The target is the tetracyclin repressor-like C-terminal domain-containing protein from Streptomyces tubercidicus.

Target sequence: MAVALHRYAEGIITVSRRWPVDLRQVQDEAASGRLRRLIEQLDAFMTRAVREGAVRPGLPDGWARSLLVHLTHIASHEMPELTPAQGADMVAQSLFTGVAPT

Starting nanobody, numbered sequentially along the chain: QVQLQESGGGLVQAGGSLRLSCAASEHTSSILEVGWFRQAPGKEREFVAAIKWSSGTTYYADSVKGRFTISRDNAKRTQYLQMSSLKPEDTAVYYCAALIRSSYSGYVYPHVYWGQGTQVTVSS

Structure prediction before any mutation:
């Protein structure tokens, strides 16, 4: 697992959990820009990973990227008991190792 | 990218009225909510009013309820803030804002765009 993946995922989870669903809740003018940049960094990481063969062959186009998007959503919004760092751990472990016992 | 352009600010006497406008340059099909904030010198920016783009549901800060009315015109991609019964404490720079559903490479997330601001000055 790349340290960069964990850092970007943790950042996305942190900002996403606090990002308002309506204008009345907007407190941090810069948060939209930070979230967008973290998403760009995570996307660039996955693009390199696919290009360099870190993702096994034979998967449907975009499968690994889509999985990462949905795992990050789960950690951000469906598992509030996890800290952002713990959520990033779960995202990385699920993506690279899966959920089956070793 | 979305750009927001405010207009309609100026100097007005207490008790007077002004109408602010804010036009979005593009991507109006992705707009979730539009609204206004204001910032007086030495104070933090505060929420004024918002309208949900699809439903038309409106929200107002307590300090402006009954005096201000927000509306939108989908065809012109424009929102309006009608300000009436203006008071000196309404003096501020008014910023329009839009909450827009954005996407980047499969990630769908809300993004807030801000205008540059328009000055409203209410003299006593």
């Amino acid at each position: 697992m790349a340290v960069a993946l964990h850092r970007y995922a943790e950042g996305i989870i942190t900002v996403s959990r606090r990002w308002p669903v309506d204008l009345r809740q907007v407190q941090d003018e810069a948060a939209s820009g930070r979230l967008r940049r973290l998403i760009e960094q995570l996307d660039a990481f996955m693009t390199r990973a696919v290009r360099e063969g870190a993702v096994r062959p034979g998967l449907p186009d975009g499968w690994a990227r889509s999985l990462l998007v949905h795992l990050t959503h789960i950690a951000s919004h469906e598992m509030p008991e996890l800290t952002p760092a713990q959520g990033a751990d779960m995202v990385a472990q699920s993506l690279f190792t899966g959920v089956a016992p070793t | 990218q979305v750009q927001l352009q405010e207009s309609g600010g100026g100097l007005v006497q207490a008790g007077g009225s002004l109408r602010l406008s804010c036009a979005a340059s593009e991507h109006t099909s992705s707009i979730l909510e539009v609204g206004w904030f204001r910032q007086a010198p030495g104070k933090e920016r505060e929420f004024v009013a918002a309208i949900k783009w699809s439903s038309g549901t409106t929200y107002y800060a307590d300090s402006v309820k009954g005096r201000f009315t927000i509306s939108r015109d989908n065809a012109k991609r424009t929102q309006y803030l009608q300000m009436s019964s203006l008071k000196p404490e309404d003096t501020a720079v008014y910023y329009c804002a839009a909450l827009i559903r954005s996407s980047y490479s499969g990630y769908v997330y809300p993004h807030v765009y801000w205008g540059q601001g328009t000055q409203v000055t209410v003299s006593s």

Every structure and binding outcome here is a computed prediction, with no affinity measurement behind it.

We begin with P110I. The nanobody's Pro110, in CDR3, rests against the target's Trp19 and hydrogen-bonds to it through the backbone. This candidate is a poorer predicted binder than the starting design, which remains the parent, the design we build on. No reliable bound structure emerges, so we can only suspect that proline's ring holds the loop in shape for Trp19.

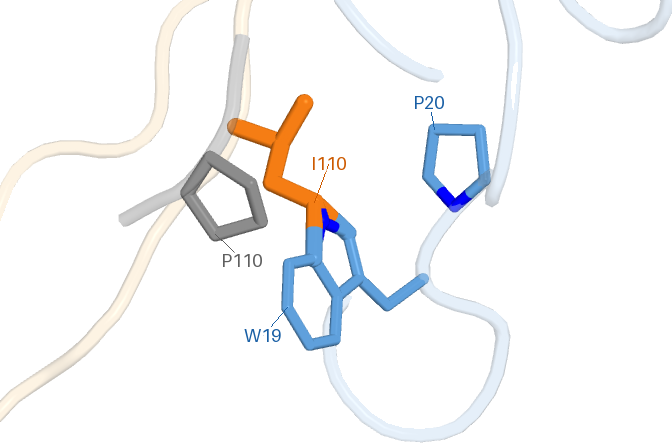
P110I beside target Trp19 and Pro20, with the old side chain in gray, the new one in orange and target residues in blue. Each close-up shows one of several predicted models, with close polar atoms joined by dashes; the text follows the consensus of the predictions, so the two can differ.

S105K changes a CDR3 serine that hydrogen-bonds to the target's Asp43. The edit is predicted to strengthen binding, and this candidate becomes the parent. Lys105 forms a salt bridge with Asp43 and lies against target Ile39, while the neighboring Tyr104 gains a hydrogen bond to target Glu40. Pairing opposite charges probably outweighs the packing lost elsewhere in the loop.

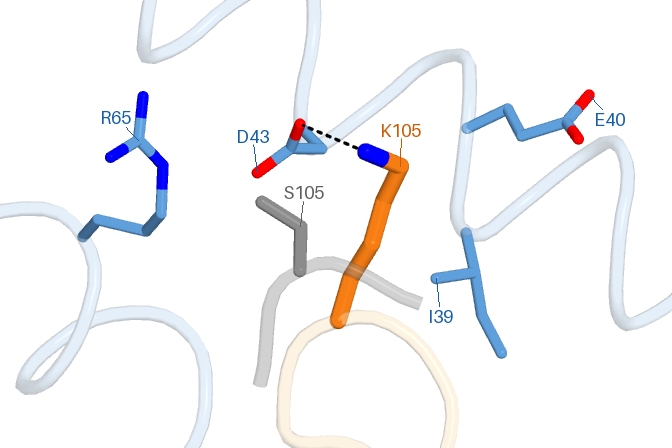
S105K with target Ile39, Glu40, Asp43 and Arg65.

At the base of CDR3, Ala97 touches the target's Leu23. With A97W, the candidate comes out far behind in the prediction and cannot be placed on the target with confidence. There is probably no room for an indole so close to Leu23.

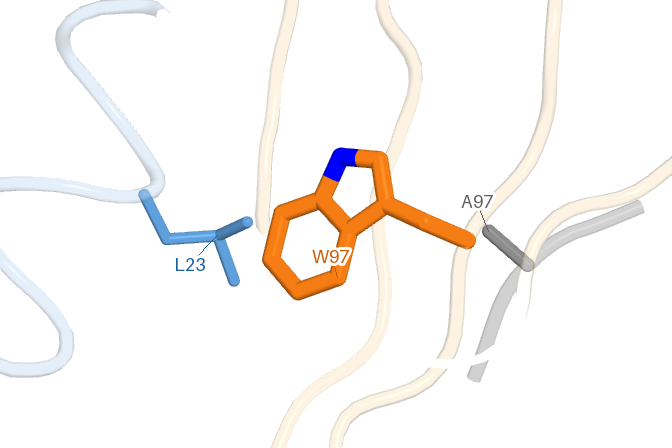
A97W next to target Leu23.

Now consider Y104W. In CDR3, Tyr104 lies across the target's Arg36, Ile39 and Glu40, hydrogen-bonding to the glutamate. The edit is predicted to weaken binding. Tryptophan keeps Arg36 and Ile39 but loses Glu40, suggesting that a larger ring cannot stand in for the tyrosine's hydroxyl.

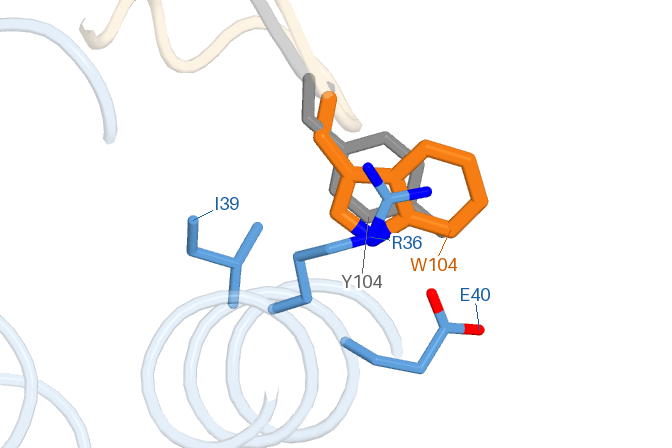
Y104W with target Arg36, Ile39 and Glu40.

Y59I+Y107T+Y109K replaces three tyrosines. Tyr59 in CDR2 touches target Arg24; in CDR3, Tyr107 sits among target Ile12, Ile39, Val69 and Thr72, and Tyr109 against target Trp19, Leu35 and Ile39. The result is a much poorer predicted binder, with no dependable model of the complex. Taking rings off these largely hydrophobic surfaces is a plausible cause, though we cannot single out one edit.

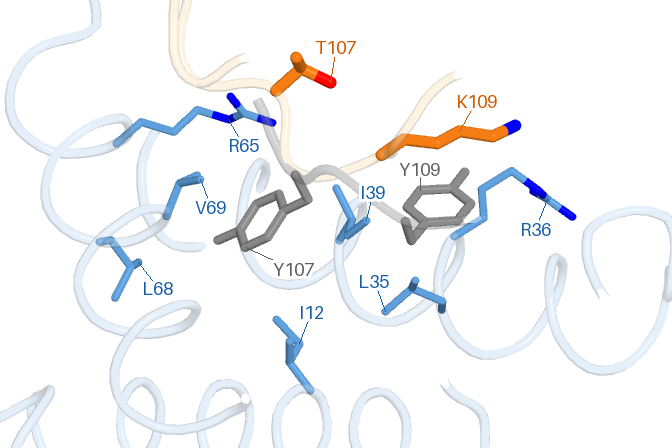
Y107T and Y109K among target residues including Ile12, Leu35, Ile39 and Val69.

V34L+Y59W+Y107S changes Tyr59 and Tyr107 along with Val34, a CDR1 residue that only grazes target Leu23. Together these edits are predicted to diminish binding sharply, and the binding geometry is left uncertain. Serine could hardly fill the hydrophobic site of Tyr107, but the two enlarged side chains may contribute too.

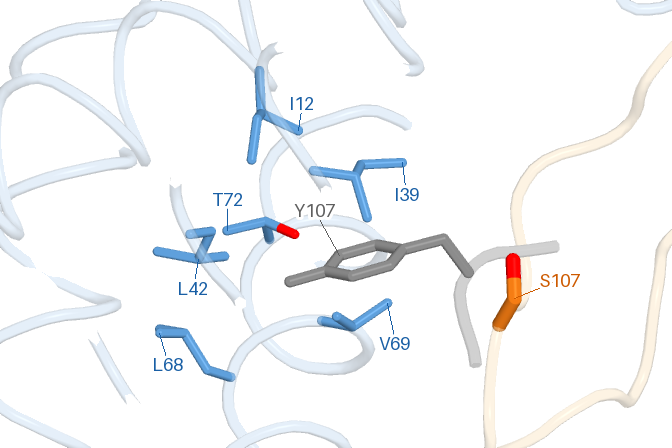
Y107S with target Ile12, Ile39, Leu42, Leu68, Val69 and Thr72.

Y59P+L99I+Y107N takes the same two tyrosines and adds CDR3's Leu99, which contacts target Asp22 and Leu23. In the prediction it falls far behind the parent, without a trustworthy bound arrangement. All three combinations put a smaller polar residue at position 107, which points to a need for the ring there without isolating it.

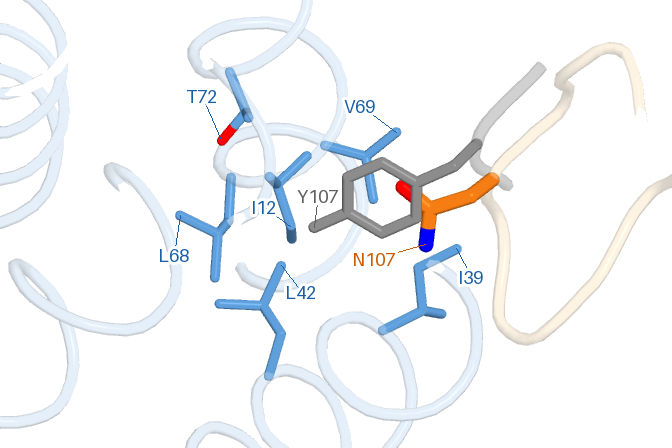
Y107N among target residues including Ile12, Ile39, Val69 and Thr72.

In CDR1, G35S adds a side chain where glycine just brushes the target's Leu23. This candidate is a poorer predicted binder. Ser35 does reach Leu23, but the nanobody's Ala50 and Ala97 lose touch with it, so glycine may be leaving the space that the leucine needs to settle in.

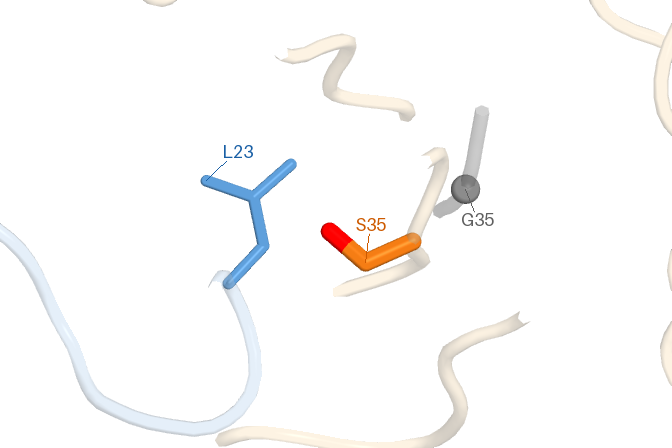
G35S next to target Leu23.

K52H+A97M+K105E alters Lys52 in CDR2, at the fringe of target Val21 and Asp22, together with Ala97 beside target Leu23 and Lys105, the partner of target Asp43. The combination is predicted to weaken binding greatly, and it gives no convincing complex. Glu105 would face a like charge and Met97 might crowd Leu23, but the effects of the three edits cannot be separated.

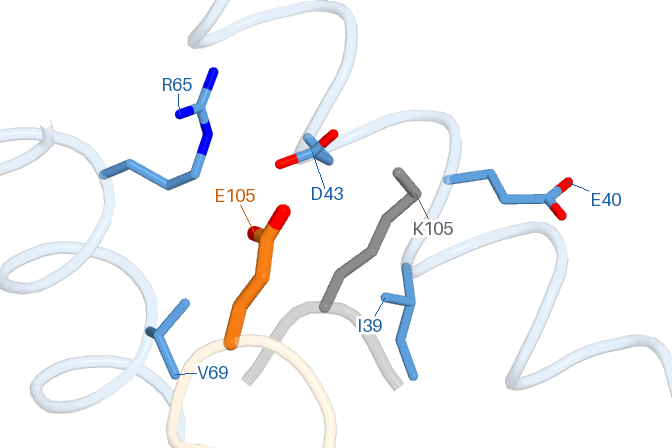
K105E, laid onto the parent's pose, with target Ile39, Glu40, Asp43, Arg65 and Val69.

G106I changes a CDR3 glycine in marginal contact with the target's Val69. The candidate comes out behind in the prediction. Ile106 meets target Arg65 and Val69, but the nanobody's Tyr104 loses its contact with Ile39 and its hydrogen bond to Glu40. A side chain that branches close to the backbone may distort the loop.

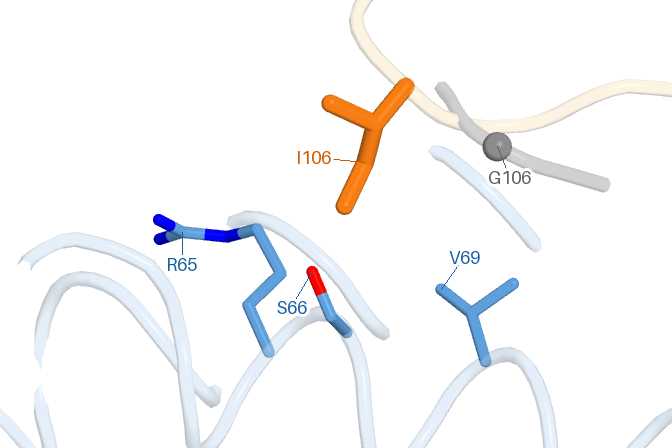
G106I with target Arg65, Ser66 and Val69.

G106M puts methionine in place of that same glycine. Predicted binding is essentially unchanged, and we keep the parent. Met106 touches target Arg65, Ser66 and Val69 while the nanobody's Tyr104 keeps its contacts. A flexible chain apparently fits here, although the added contact brings no clear benefit.

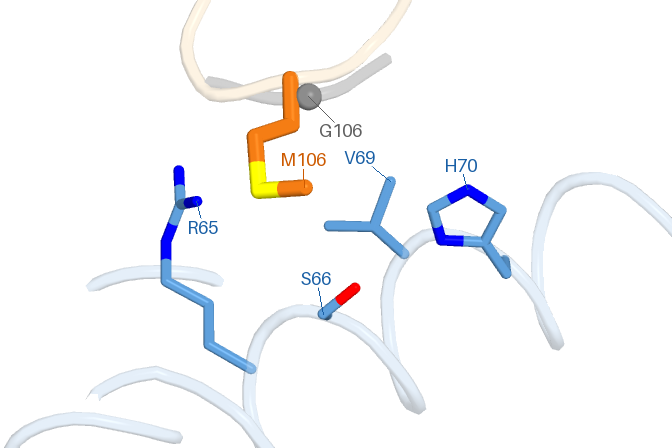
G106M with target Arg65, Ser66, Val69 and His70.

Y104I returns us to the tyrosine that spans target Arg36, Ile39 and Glu40. This edit is predicted to diminish binding. Like tryptophan, isoleucine holds on to Arg36 and Ile39 but misses Glu40. Two very different replacements sharing one loss strengthens the case for that hydrogen bond.

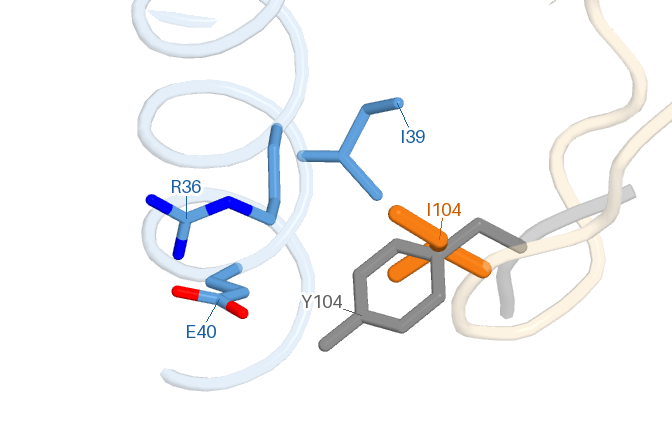
Y104I with target Arg36, Ile39 and Glu40.

Glu33, in CDR1, touches target Asp22 and Leu23 and hydrogen-bonds to the leucine's backbone. E33I gives a poorer predicted binder. Isoleucine still touches Leu23 but cannot make the bond, and the nanobody's Ala97 and Leu99 lose their hold on this target loop. The glutamate probably helps position the loop for its other partners.

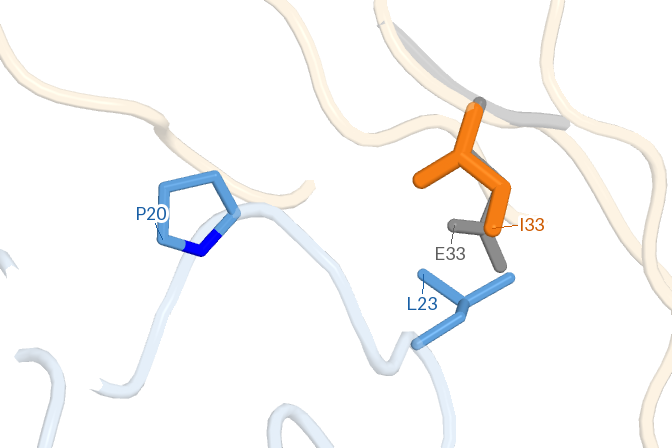
E33I near target Pro20 and Leu23, with the parent laid onto the new pose.

What about K52T, at the CDR2 lysine that only skims target Val21 and Asp22? It is predicted to weaken binding severely, and no bound position can be assigned reliably. The lysine's sparse contacts do not explain so large an effect.

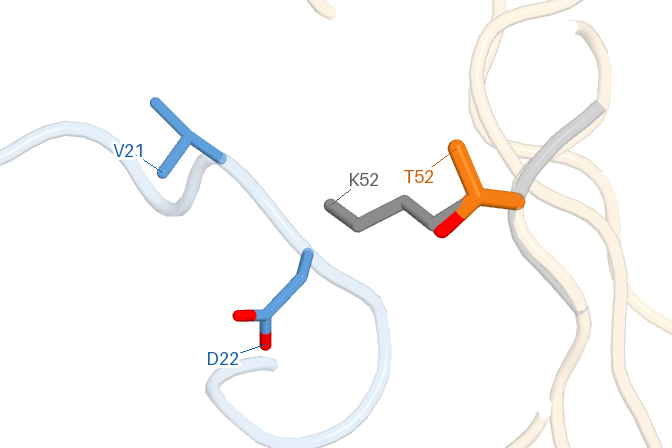
K52T, laid onto the parent's pose, near target Val21 and Asp22.

L99R puts a charge where CDR3's Leu99 meets target Asp22 and Leu23. This candidate comes out ahead in the prediction and becomes the parent, carrying Lys105 with it. Arg99 keeps both contacts and hydrogen-bonds to the backbone of target Val21, as the nanobody's Lys52 now does too. Arginine likely suits this spot because its long stem preserves packing while its tip donates a hydrogen bond.

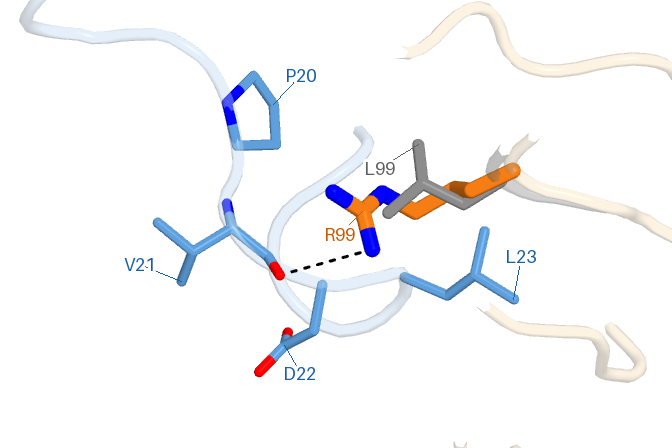
L99R with target Pro20, Val21, Asp22 and Leu23.

R99L+K105S+Y107F restores the starting residues at the positions bonded to target Val21 and Asp43, and removes the hydroxyl from Tyr107 in its hydrophobic site. The candidate is a poorer predicted binder than the parent. The Val21 bond from position 99 and the salt bridge disappear, though Ser105 hydrogen-bonds to target Asp43 and Arg65. Phe107 keeps the tyrosine's contacts and adds target Leu42, so the reversions are the likelier cause.

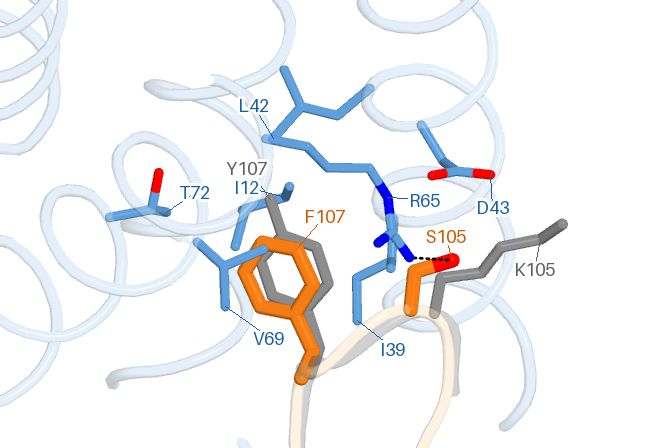
Y107F and K105S among target residues including Ile39, Leu42, Asp43, Arg65 and Val69.

H111W enlarges a CDR3 histidine that scarcely reaches the target's Ser32. The prediction puts this candidate far behind, with no credible bound structure. The indole may be hard to accommodate in this parent's loop, but we have no contacts to confirm that.

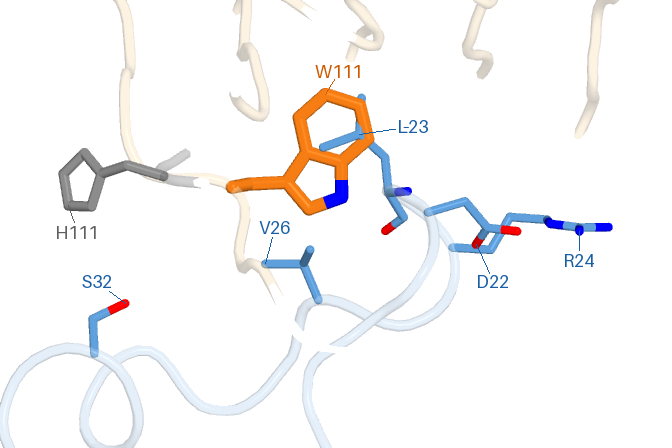
H111W, laid onto the parent's pose, with target Asp22, Leu23, Arg24, Val26 and Ser32.

I100V+S102E+H111W joins that edit to changes at Ile100 and Ser102, CDR3 residues with no consistent target contact. The combination is predicted to boost binding greatly, and it becomes the parent. Glu102 forms a salt bridge with target Arg36, and Trp111 nestles among target Trp19, Ser32, Leu35, Arg36 and Ile39. Since tryptophan alone has the opposite effect, one or both companion edits must matter. Perhaps Glu102 holds Arg36 so that the indole fits, or Val100 lets the loop adjust.

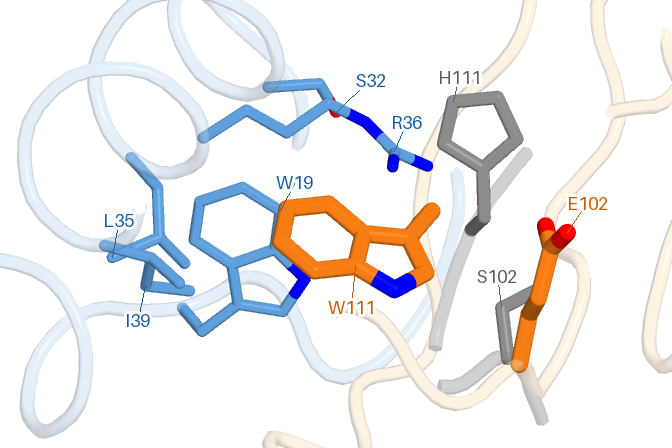
H111W and S102E with target Trp19, Ser32, Leu35, Arg36 and Ile39.

A97E+R99N+Y109H changes three CDR3 residues. In this parent Ala97 lightly touches target Leu23, Arg99 bonds to the backbone of target Val21, and Tyr109 contacts target Leu35 and hydrogen-bonds to target Ser16. The candidate is a much poorer predicted binder. Glu97 and Asn99 touch only Leu23, His109 packs without the Ser16 bond, and the nanobody's Glu33 loses its bond to Leu23. The lost hydrogen bonds and a charge beside a hydrophobic leucine could each contribute.

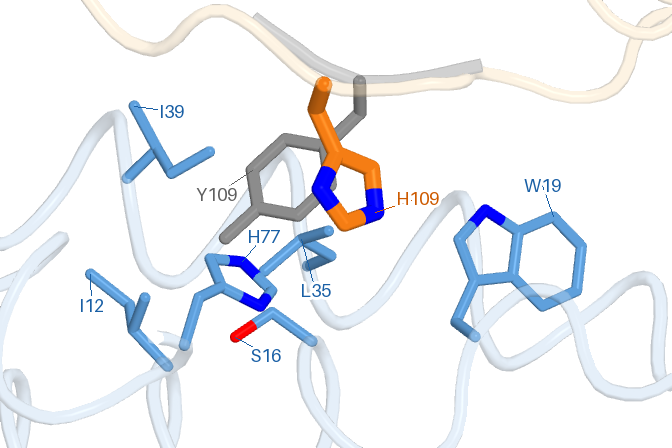
Y109H among target residues including Ser16, Trp19 and Leu35.

The best design overall is therefore L99R+I100V+S102E+K105's founding edit S105K+H111W, a far better predicted binder than the starting nanobody, with a confidently modelled interface.

Final sequence: QVQLQESGGGLVQAGGSLRLSCAASEHTSSILEVGWFRQAPGKEREFVAAIKWSSGTTYYADSVKGRFTISRDNAKRTQYLQMSSLKPEDTAVYYCAARVRESYKGYVYPWVYWGQGTQVTVSS

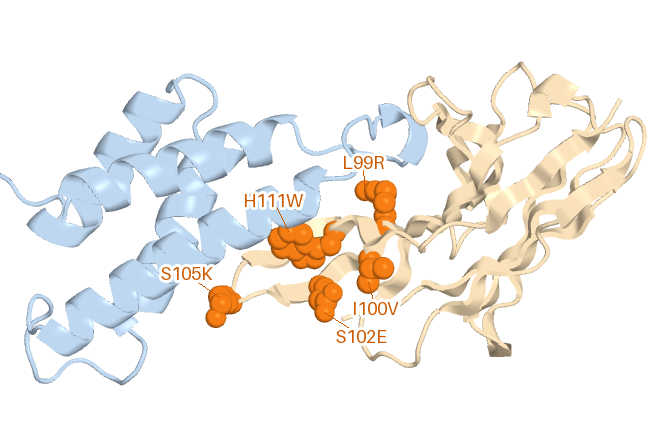
The final complex, with the target in pale blue, the nanobody in pale orange and side chains that differ from the start as orange spheres.

So what does this target want? Around its loop from Val21 to Arg24, the predictions favor a binder that cradles Leu23 and hydrogen-bonds to the exposed backbone. On the nanobody, Phe37, Phe47 and Tyr59 supply aromatic packing, small residues at 35 and 97 appear to leave room, and Glu33 and Arg99 make the bonds. Lys52 is worth keeping despite its sparse contacts.

Along the target's helices, the predictions favor rings on hydrophobic surface with complementary polar groups beside them. That means the nanobody's Pro110 against Trp19, probably aromatic residues at 107 and 109, Tyr104 reaching Glu40, and a positive charge at 105 for Asp43. Trp111 is favored only in the company of Val100 and Glu102, the latter paired with target Arg36.

The predictions disfavor crowding the target's Leu23, trading hydrogen-bonding side chains for purely hydrophobic ones, and placing isoleucine at binder position 106. They also disfavor every tested combination that puts a small polar residue at 107.